Client: Which surface of the target, a MoaD/ThiS family protein from a Planctomycetaceae bacterium, does this antibody Fv cover?
Target: MANVTFHLEAQLRHLAQADQTTLELPEGASLIEGLQQLASKQPELAKYLVDADNNVQRSLLIVLNNQPVVPSDAAKHALNDGAEVVLLPPISGG
Starting design: VH: EVQLVESGGGLVQPGGSLRLSCVASGLTSDGIAMSWVRQAPGKGLEWVSAINGYDDSTYYSDSVKGRFTISRDSSMNTLYLQMDSLRVEDTAVYFCARSPYEDDSFLYAKIFHFGYWGQGTLVTVSS VL: QSVVTQPPSVSAAPGQKVTISCSGGSFNSRLILVSWYQQLPGTAPKLLIYDNNKRASGIPDRFSGSKSGTSATLDITGLQTGDEADYYCGTSDLSLITEVFGGGTKLTVL

Backbone model:
């Protein structure tokens, strides 16, 4: 099992009433699997994290261990024990 | 080979307008984050504006907000900067710059990854 | 983040190491990314370092970046006369979607 910390920014922090949450995930879990689990455990965040097809919201800003990750690559990134994931929901342009 | 070519600079009086263009070549994709960055003579770099190629969201520095408008051609290889209400402090070489991530215009964290630069076009605002 | 500070100049002899600093109030945040650019006289800037410490394509490993505390640094080892240039840090605030450059540092190789 790996302990993964999700740092919740902007509207996510407001909705969760918390700056962060930690999930225990199976070894080798991918970032998309972690986001799907977070959405399941905290339904108030779900619409900002995943779409109706359970894919990562394309407008979600993700920083995994100080590295930006595009939503479409979430399946390619493994979450190791102690991973830190910063989540910032869509920002209005302009 | 990727090339960015700016044009449209020139001499203009305060209060005037100019439209800058940046034509890109050597690109394989159209969903690209692009910016304008300026450099006043003898001074440092200043970011001016950015556009996110995924949703066409636009962003502006406080110094130009309300006066400048960034846009792009639907053909995806031309970036524009409409500059209105020009001031003397807008005098600078204007560069277009863009991320080398051709497939990832969706990633806001790469919007300022200026891997490619043009050679710039000079805008002079004086009476 | 309104001001990003760099020393106005640094110098060192060929073969030596130089460190250029870049500082701002929010550099501890995971939502701030630092990049470094080299600008030779009369030319456009060239990206050296992105995402705090990653080298751009084609940049030799004698260029390295780091970010810690309230500052970031660019280290250049094995200095060459061709390294004389202006160097800028760029700071990307991902929460505000803004970019702020430092004032620039002139590197002289003696």

Consultant: A largely hydrophobic patch, with Leu61 and Val86 on strands, Pro68, Val69 and Val70 in a loop, and Glu9 and Glu84 alongside. Target residues have no prefix; H: and L: mark the antibody's heavy and light chains, each numbered sequentially. All structures and binding effects here are predicted from computer models, not measured.

Client: Does binding survive L:arginine 30 to threonine with L:aspartate 51 to isoleucine?

Consultant: No, it is predicted to weaken. L:Arg30 forms a salt bridge with Glu84 and rests on Val86, while L:Asp51 meets Pro68. The mutant has no reliable pose, but short, neutral threonine cannot replace that bridge, a plausible cost.

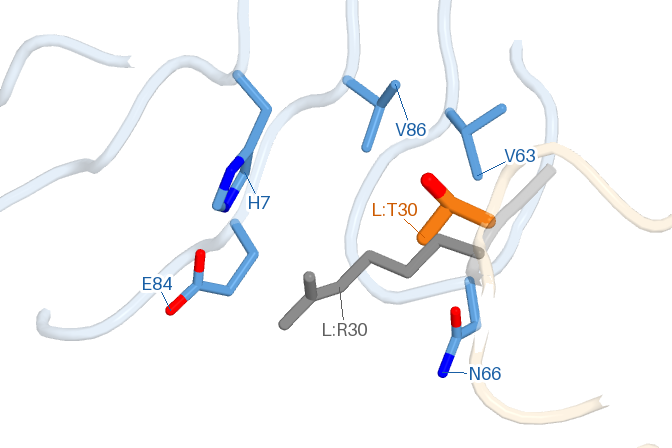
L:arginine 30 to threonine near Glu84 and Val86, with old side chains gray, new ones orange and target residues blue. Here and below, any dashes link polar atoms that lie close in one sampled model; a bond that most other predictions lack is treated as absent in the text.

Client: Could H:alanine 33 to proline with H:lysine 110 to phenylalanine boost binding?

Consultant: Yes, a gain is predicted, and both stay. Neither position steadily touches the target, before or after. The pose shifts, however: H:Tyr59 leaves Gly93, H:Phe106 gains Ser59 and Leu61, and H:Leu107 also reaches Leu61. The benefit may be indirect, through better hydrophobic packing by CDR-H3.

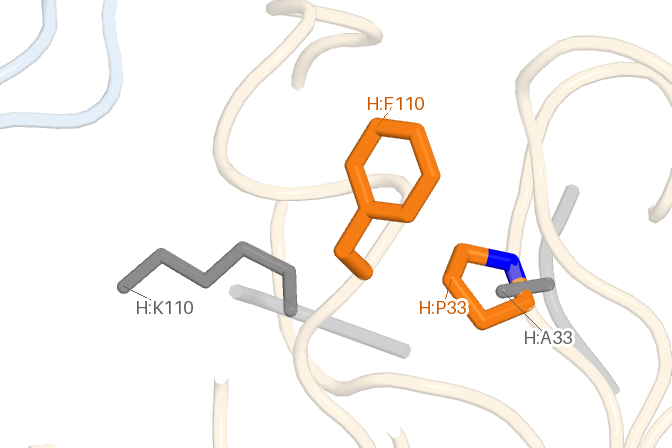
H:lysine 110 to phenylalanine and H:alanine 33 to proline, with the old binder laid onto the new pose.

Client: Briefly: H:serine 105 to glycine plus H:phenylalanine 106 to leucine?

Consultant: They impair predicted binding. Glycine only grazes Val70, where serine sits snugly, and leucine keeps Ser59 but trades Leu61 for Pro90. Smaller side chains may cover the patch less well.

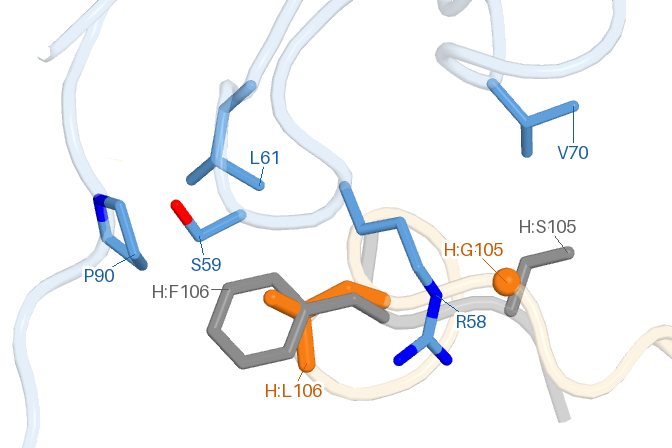
H:phenylalanine 106 to leucine and H:serine 105 to glycine beside Ser59, Leu61, Val70 and Pro90.

Client: Where does a mutant with H:leucine 107 to valine, L:arginine 30 to threonine and L:asparagine 53 to lysine stand?

Consultant: Behind the best design so far in predicted binding. H:Leu107 spans Leu61 and Pro68 through Val70, L:Arg30 pairs with Glu84, and L:Asn53 hydrogen-bonds to Gln67. Valine may lack the reach, but the pose is uncertain and any of the substitutions could be responsible.

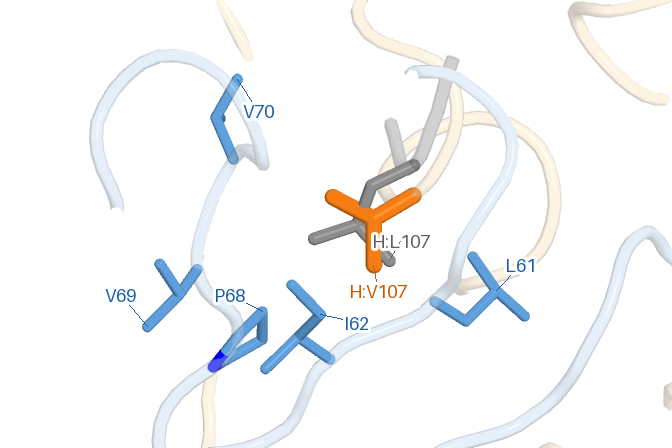
H:leucine 107 to valine among Leu61, Pro68, Val69 and Val70.

Client: True or false: L:leucine 31 to serine with L:leucine 94 to phenylalanine favors binding.

Consultant: False; the models disfavor it. Phenylalanine settles against Leu61, Val63 and Leu88, where leucine makes little contact, but serine gives up Glu9 and Val86. The Glu84 salt bridge also goes, as does some CDR-H3 packing on Pro68 and Val70. These losses apparently outweigh the gain.

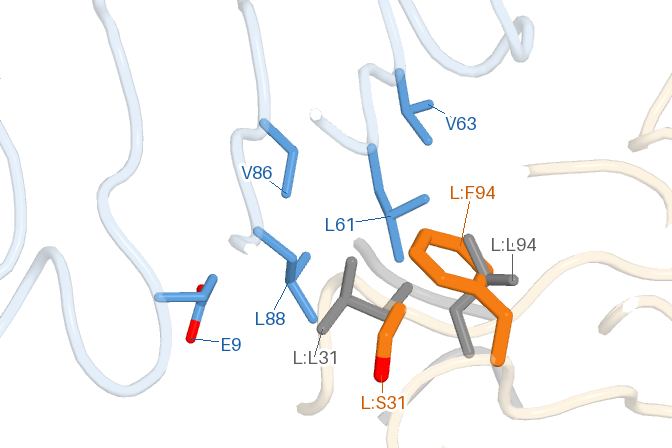
L:leucine 94 to phenylalanine and L:leucine 31 to serine near Glu9, Leu61, Val63 and Val86.

Client: Does binding hold up under H:tyrosine 108 to glutamate and L:leucine 33 to isoleucine?

Consultant: No, the prediction is weaker. The original residues lie against Val70 and Pro68, respectively. No dependable pose emerges, though a charge probably suits valine's nonpolar surface less than an aromatic ring does.

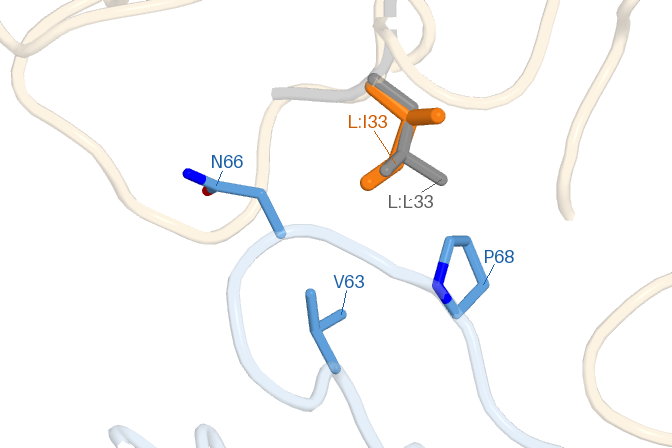
L:leucine 33 to isoleucine beside Val63, Asn66 and Pro68.

Client: Could H:tyrosine 54 to aspartate, H:phenylalanine 106 to proline and H:histidine 113 to serine strengthen binding?

Consultant: No, predicted binding drops sharply, and the pose is unresolved. Of these, only H:Phe106 has steady contacts, with Ser59 and Leu61. Proline removes its aromatic ring and constrains the backbone, making it a suspect, though not an isolated one.

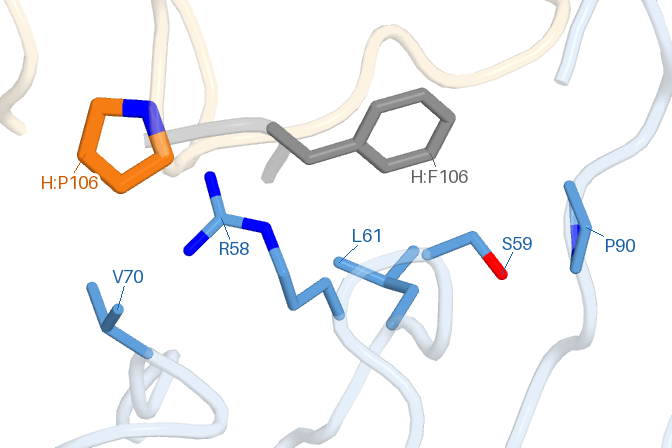
H:phenylalanine 106 to proline near Ser59 and Leu61.

Client: In short, what do H:proline 33 to alanine and H:phenylalanine 110 to glutamine do?

Consultant: They greatly impair predicted binding, leaving no trustworthy pose. Neither original residue has a steady target contact, so I can only infer that one or both support the loops' arrangement.

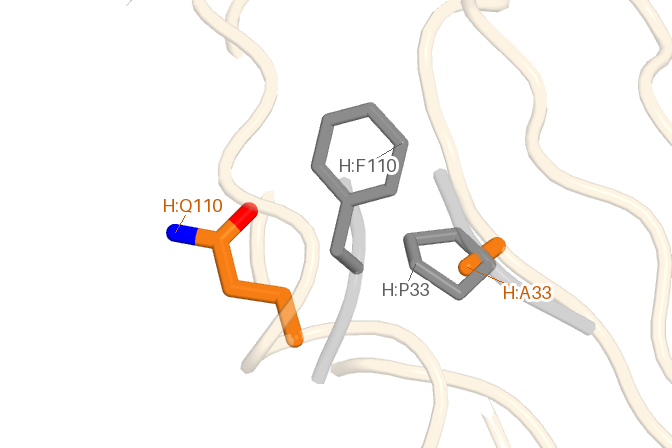
H:phenylalanine 110 to glutamine and H:proline 33 to alanine, with the mutant laid onto the earlier pose.

Client: Where do H:phenylalanine 106 to tryptophan and H:leucine 107 to methionine leave us?

Consultant: Ahead in predicted binding, so both carry forward. Tryptophan keeps Ser59 but leaves Leu61. Methionine holds Leu61 and Pro68, exchanging Val69 and Val70 for Ile62. Its flexible, unbranched chain may fit this hydrophobic surface better, though the credit belongs to the pair.

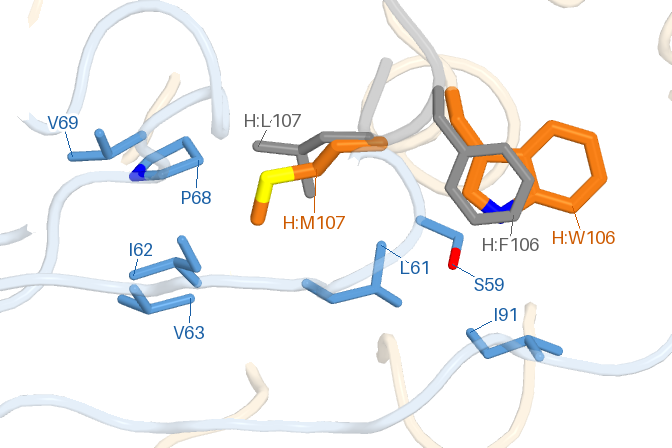
H:leucine 107 to methionine and H:phenylalanine 106 to tryptophan near Ser59, Leu61, Ile62 and Pro68.

Client: True or false: L:asparagine 52 to leucine with L:isoleucine 97 to threonine helps.

Consultant: False; predicted binding is far worse. Leucine touches Asn66 but cannot make asparagine's hydrogen bond to its backbone. Threonine loses Ile91, as does H:Phe110, which by now rests there too. H:Met107 swaps Ile62 for Val70 and L:Leu31 regains Val86, apparently without compensating.

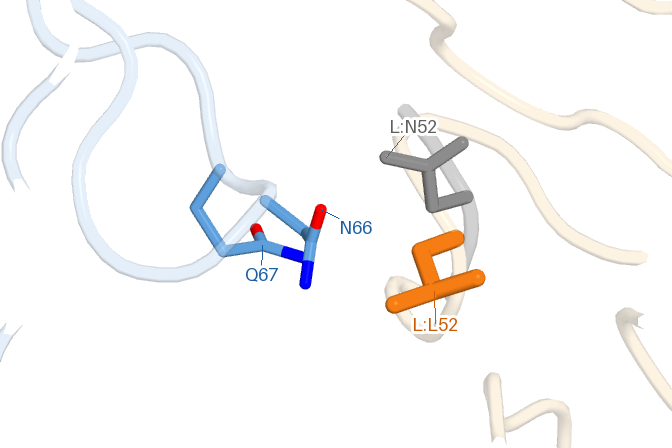
L:asparagine 52 to leucine beside Asn66 and Gln67.

Client: Does binding withstand H:serine 105 to aspartate and L:isoleucine 97 to leucine?

Consultant: No, it weakens greatly in the models. Aspartate still meets Val70, putting charge against a nonpolar group. Leucine loses Ile91, suggesting that shape matters there as well as hydrophobicity. L:Leu31 picks up Val86, seemingly to little effect.

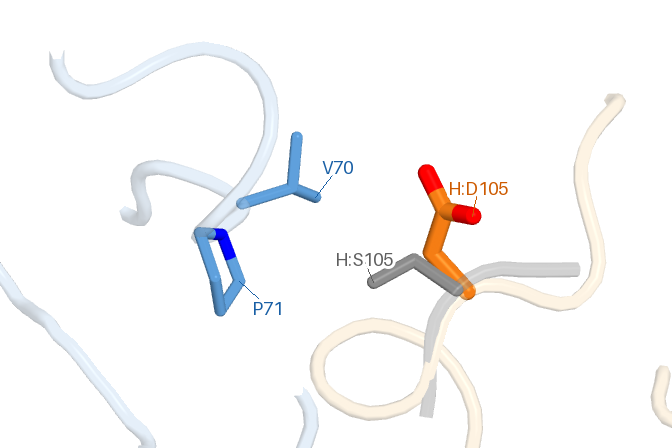
H:serine 105 to aspartate beside Val70 and Pro71.

Client: Could H:aspartate 55 to glutamate and H:aspartate 103 to glutamate boost binding?

Consultant: Yes, predicted binding improves, and both are kept. H:Asp55 only brushes Gly93, H:Asp103 has no steady partner, and neither glutamate finds one. The contacts do not explain this gain.

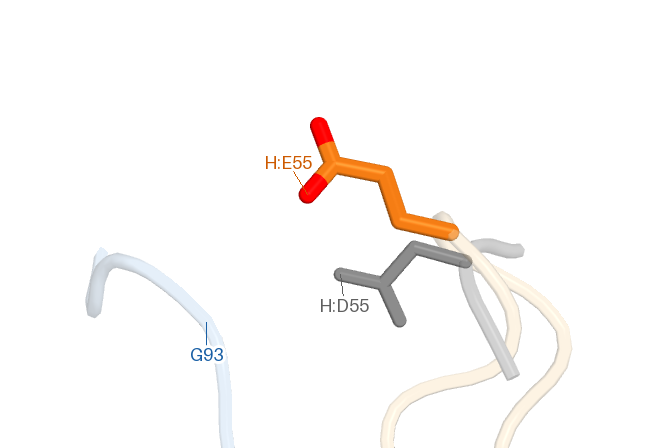
H:aspartate 55 to glutamate near Gly93.

Client: Briefly: H:isoleucine 32 to glycine, H:tryptophan 106 to proline and H:methionine 107 to isoleucine?

Consultant: They reduce predicted binding. H:Trp106 now hydrogen-bonds to the Ser59 backbone and lies against Pro90; proline has no donor and merely skims the area. That seems the likeliest cost, since isoleucine retains Leu61 and Pro68 and adds Ile62, while H:32 has no steady contact either way.

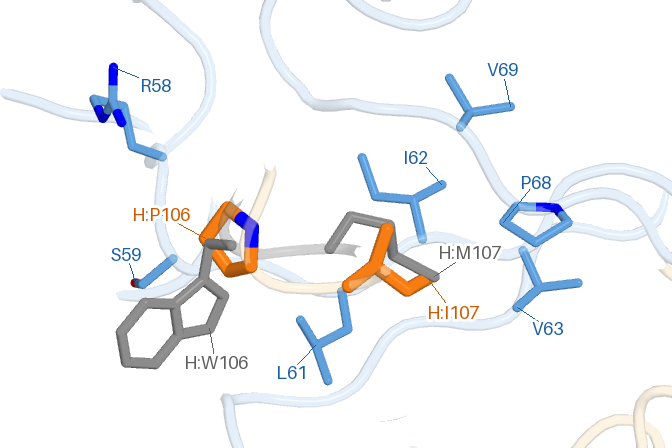
H:methionine 107 to isoleucine and H:tryptophan 106 to proline near Ser59, Leu61 and Pro68.

Client: Where does the mutant with H:tyrosine 108 to isoleucine, L:asparagine 53 to glycine and L:lysine 54 to glutamate stand?

Consultant: Far behind in predicted binding, with no convincing pose. It removes the aromatic ring on Val70 and the side chain that hydrogen-bonds to Gln67, and reverses a charge that grazes Gln67. Their effects cannot be separated.

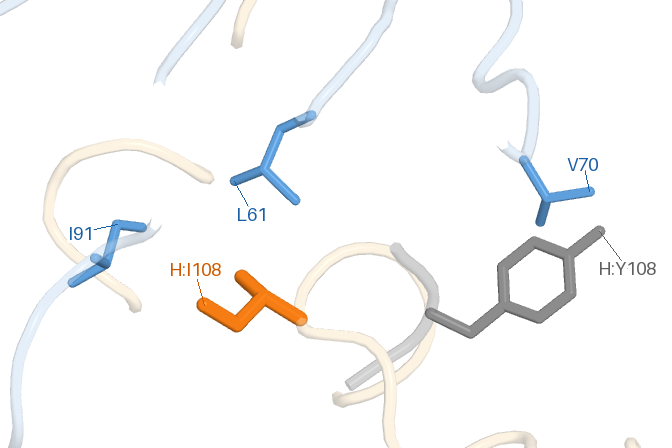
H:tyrosine 108 to isoleucine near Leu61, Val70 and Ile91, with the mutant laid onto the earlier pose.

Client: True or false: H:phenylalanine 110 to methionine with H:isoleucine 111 to glutamate favors binding.

Consultant: False; it is strongly disfavored in the prediction. Methionine meets Leu61 instead of Ile91, and glutamate largely loses isoleucine's hold on Pro68. Proline's nonpolar ring probably offers little to a carboxylate.

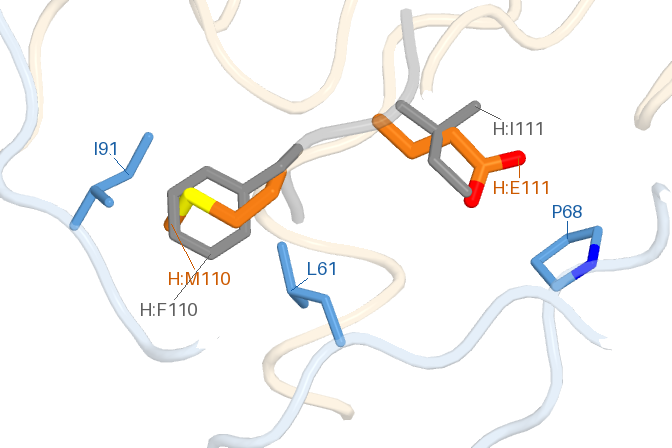
H:phenylalanine 110 to methionine and H:isoleucine 111 to glutamate near Leu61, Pro68 and Ile91.

Client: Does binding survive L:asparagine 53 to serine, L:alanine 56 to proline and L:glutamate 99 to tyrosine?

Consultant: Yes, and it is predicted to improve, so all are retained. Serine preserves the hydrogen bond to Gln67 with a smaller side chain. The other positions have no steady target contact before or after, leaving the gain unexplained.

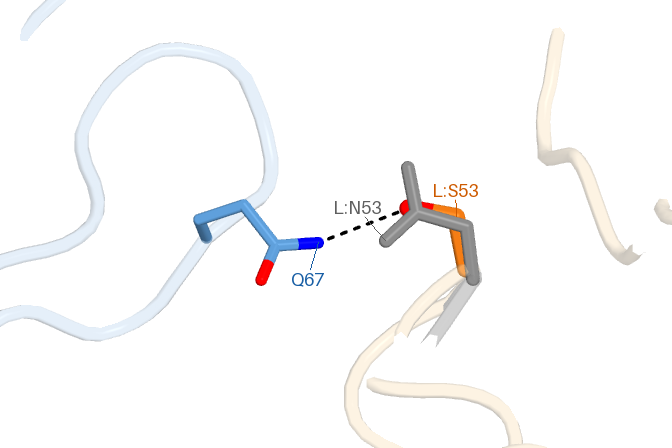
L:asparagine 53 to serine beside Gln67.

Client: Which design is best overall?

Consultant: That last mutant, with a confidently modelled interface and predicted binding far better than at the start. It carries H:Pro33, H:Glu55, H:Glu103, H:Trp106, H:Met107, H:Phe110, L:Ser53, L:Pro56 and L:Tyr99.
Final design: VH: EVQLVESGGGLVQPGGSLRLSCVASGLTSDGIPMSWVRQAPGKGLEWVSAINGYEDSTYYSDSVKGRFTISRDSSMNTLYLQMDSLRVEDTAVYFCARSPYEEDSWMYAFIFHFGYWGQGTLVTVSS VL: QSVVTQPPSVSAAPGQKVTISCSGGSFNSRLILVSWYQQLPGTAPKLLIYDNSKRPSGIPDRFSGSKSGTSATLDITGLQTGDEADYYCGTSDLSLITYVFGGGTKLTVL

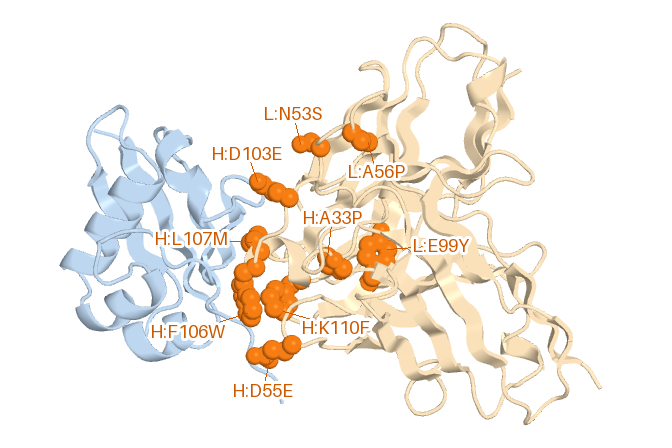
The whole final complex, with the target pale blue, the binder pale orange and side chains that differ from the start as orange spheres.

Client: What does this target want from a binder?

Consultant: The predictions favor a hydrophobic center with polar contacts around it, although grouped substitutions make each preference an inference. In CDR-H3, that means tryptophan at H:106 for Ser59 and Pro90, methionine at H:107 for Leu61 and Pro68, and aromatics at H:108 and H:110 for Val70 and Ile91. H:Ile111 and L:Leu33 cover Pro68, L:Ile97 meets Ile91, and L:Leu31 lies on Glu9 and Val86.

Around these, the models favor hydrogen-bonding side chains at L:52 and L:53 for Asn66 and Gln67, and arginine at L:30, which finally engages His7 and Val86 without the Glu84 bridge. H:Glu103 sits near the like-charged Asp73, a possible liability. The predictions argue against proline at H:106, shrinking the hydrophobic anchors, losing the Ile91 contacts, and placing acidic side chains against Pro68 or Val70.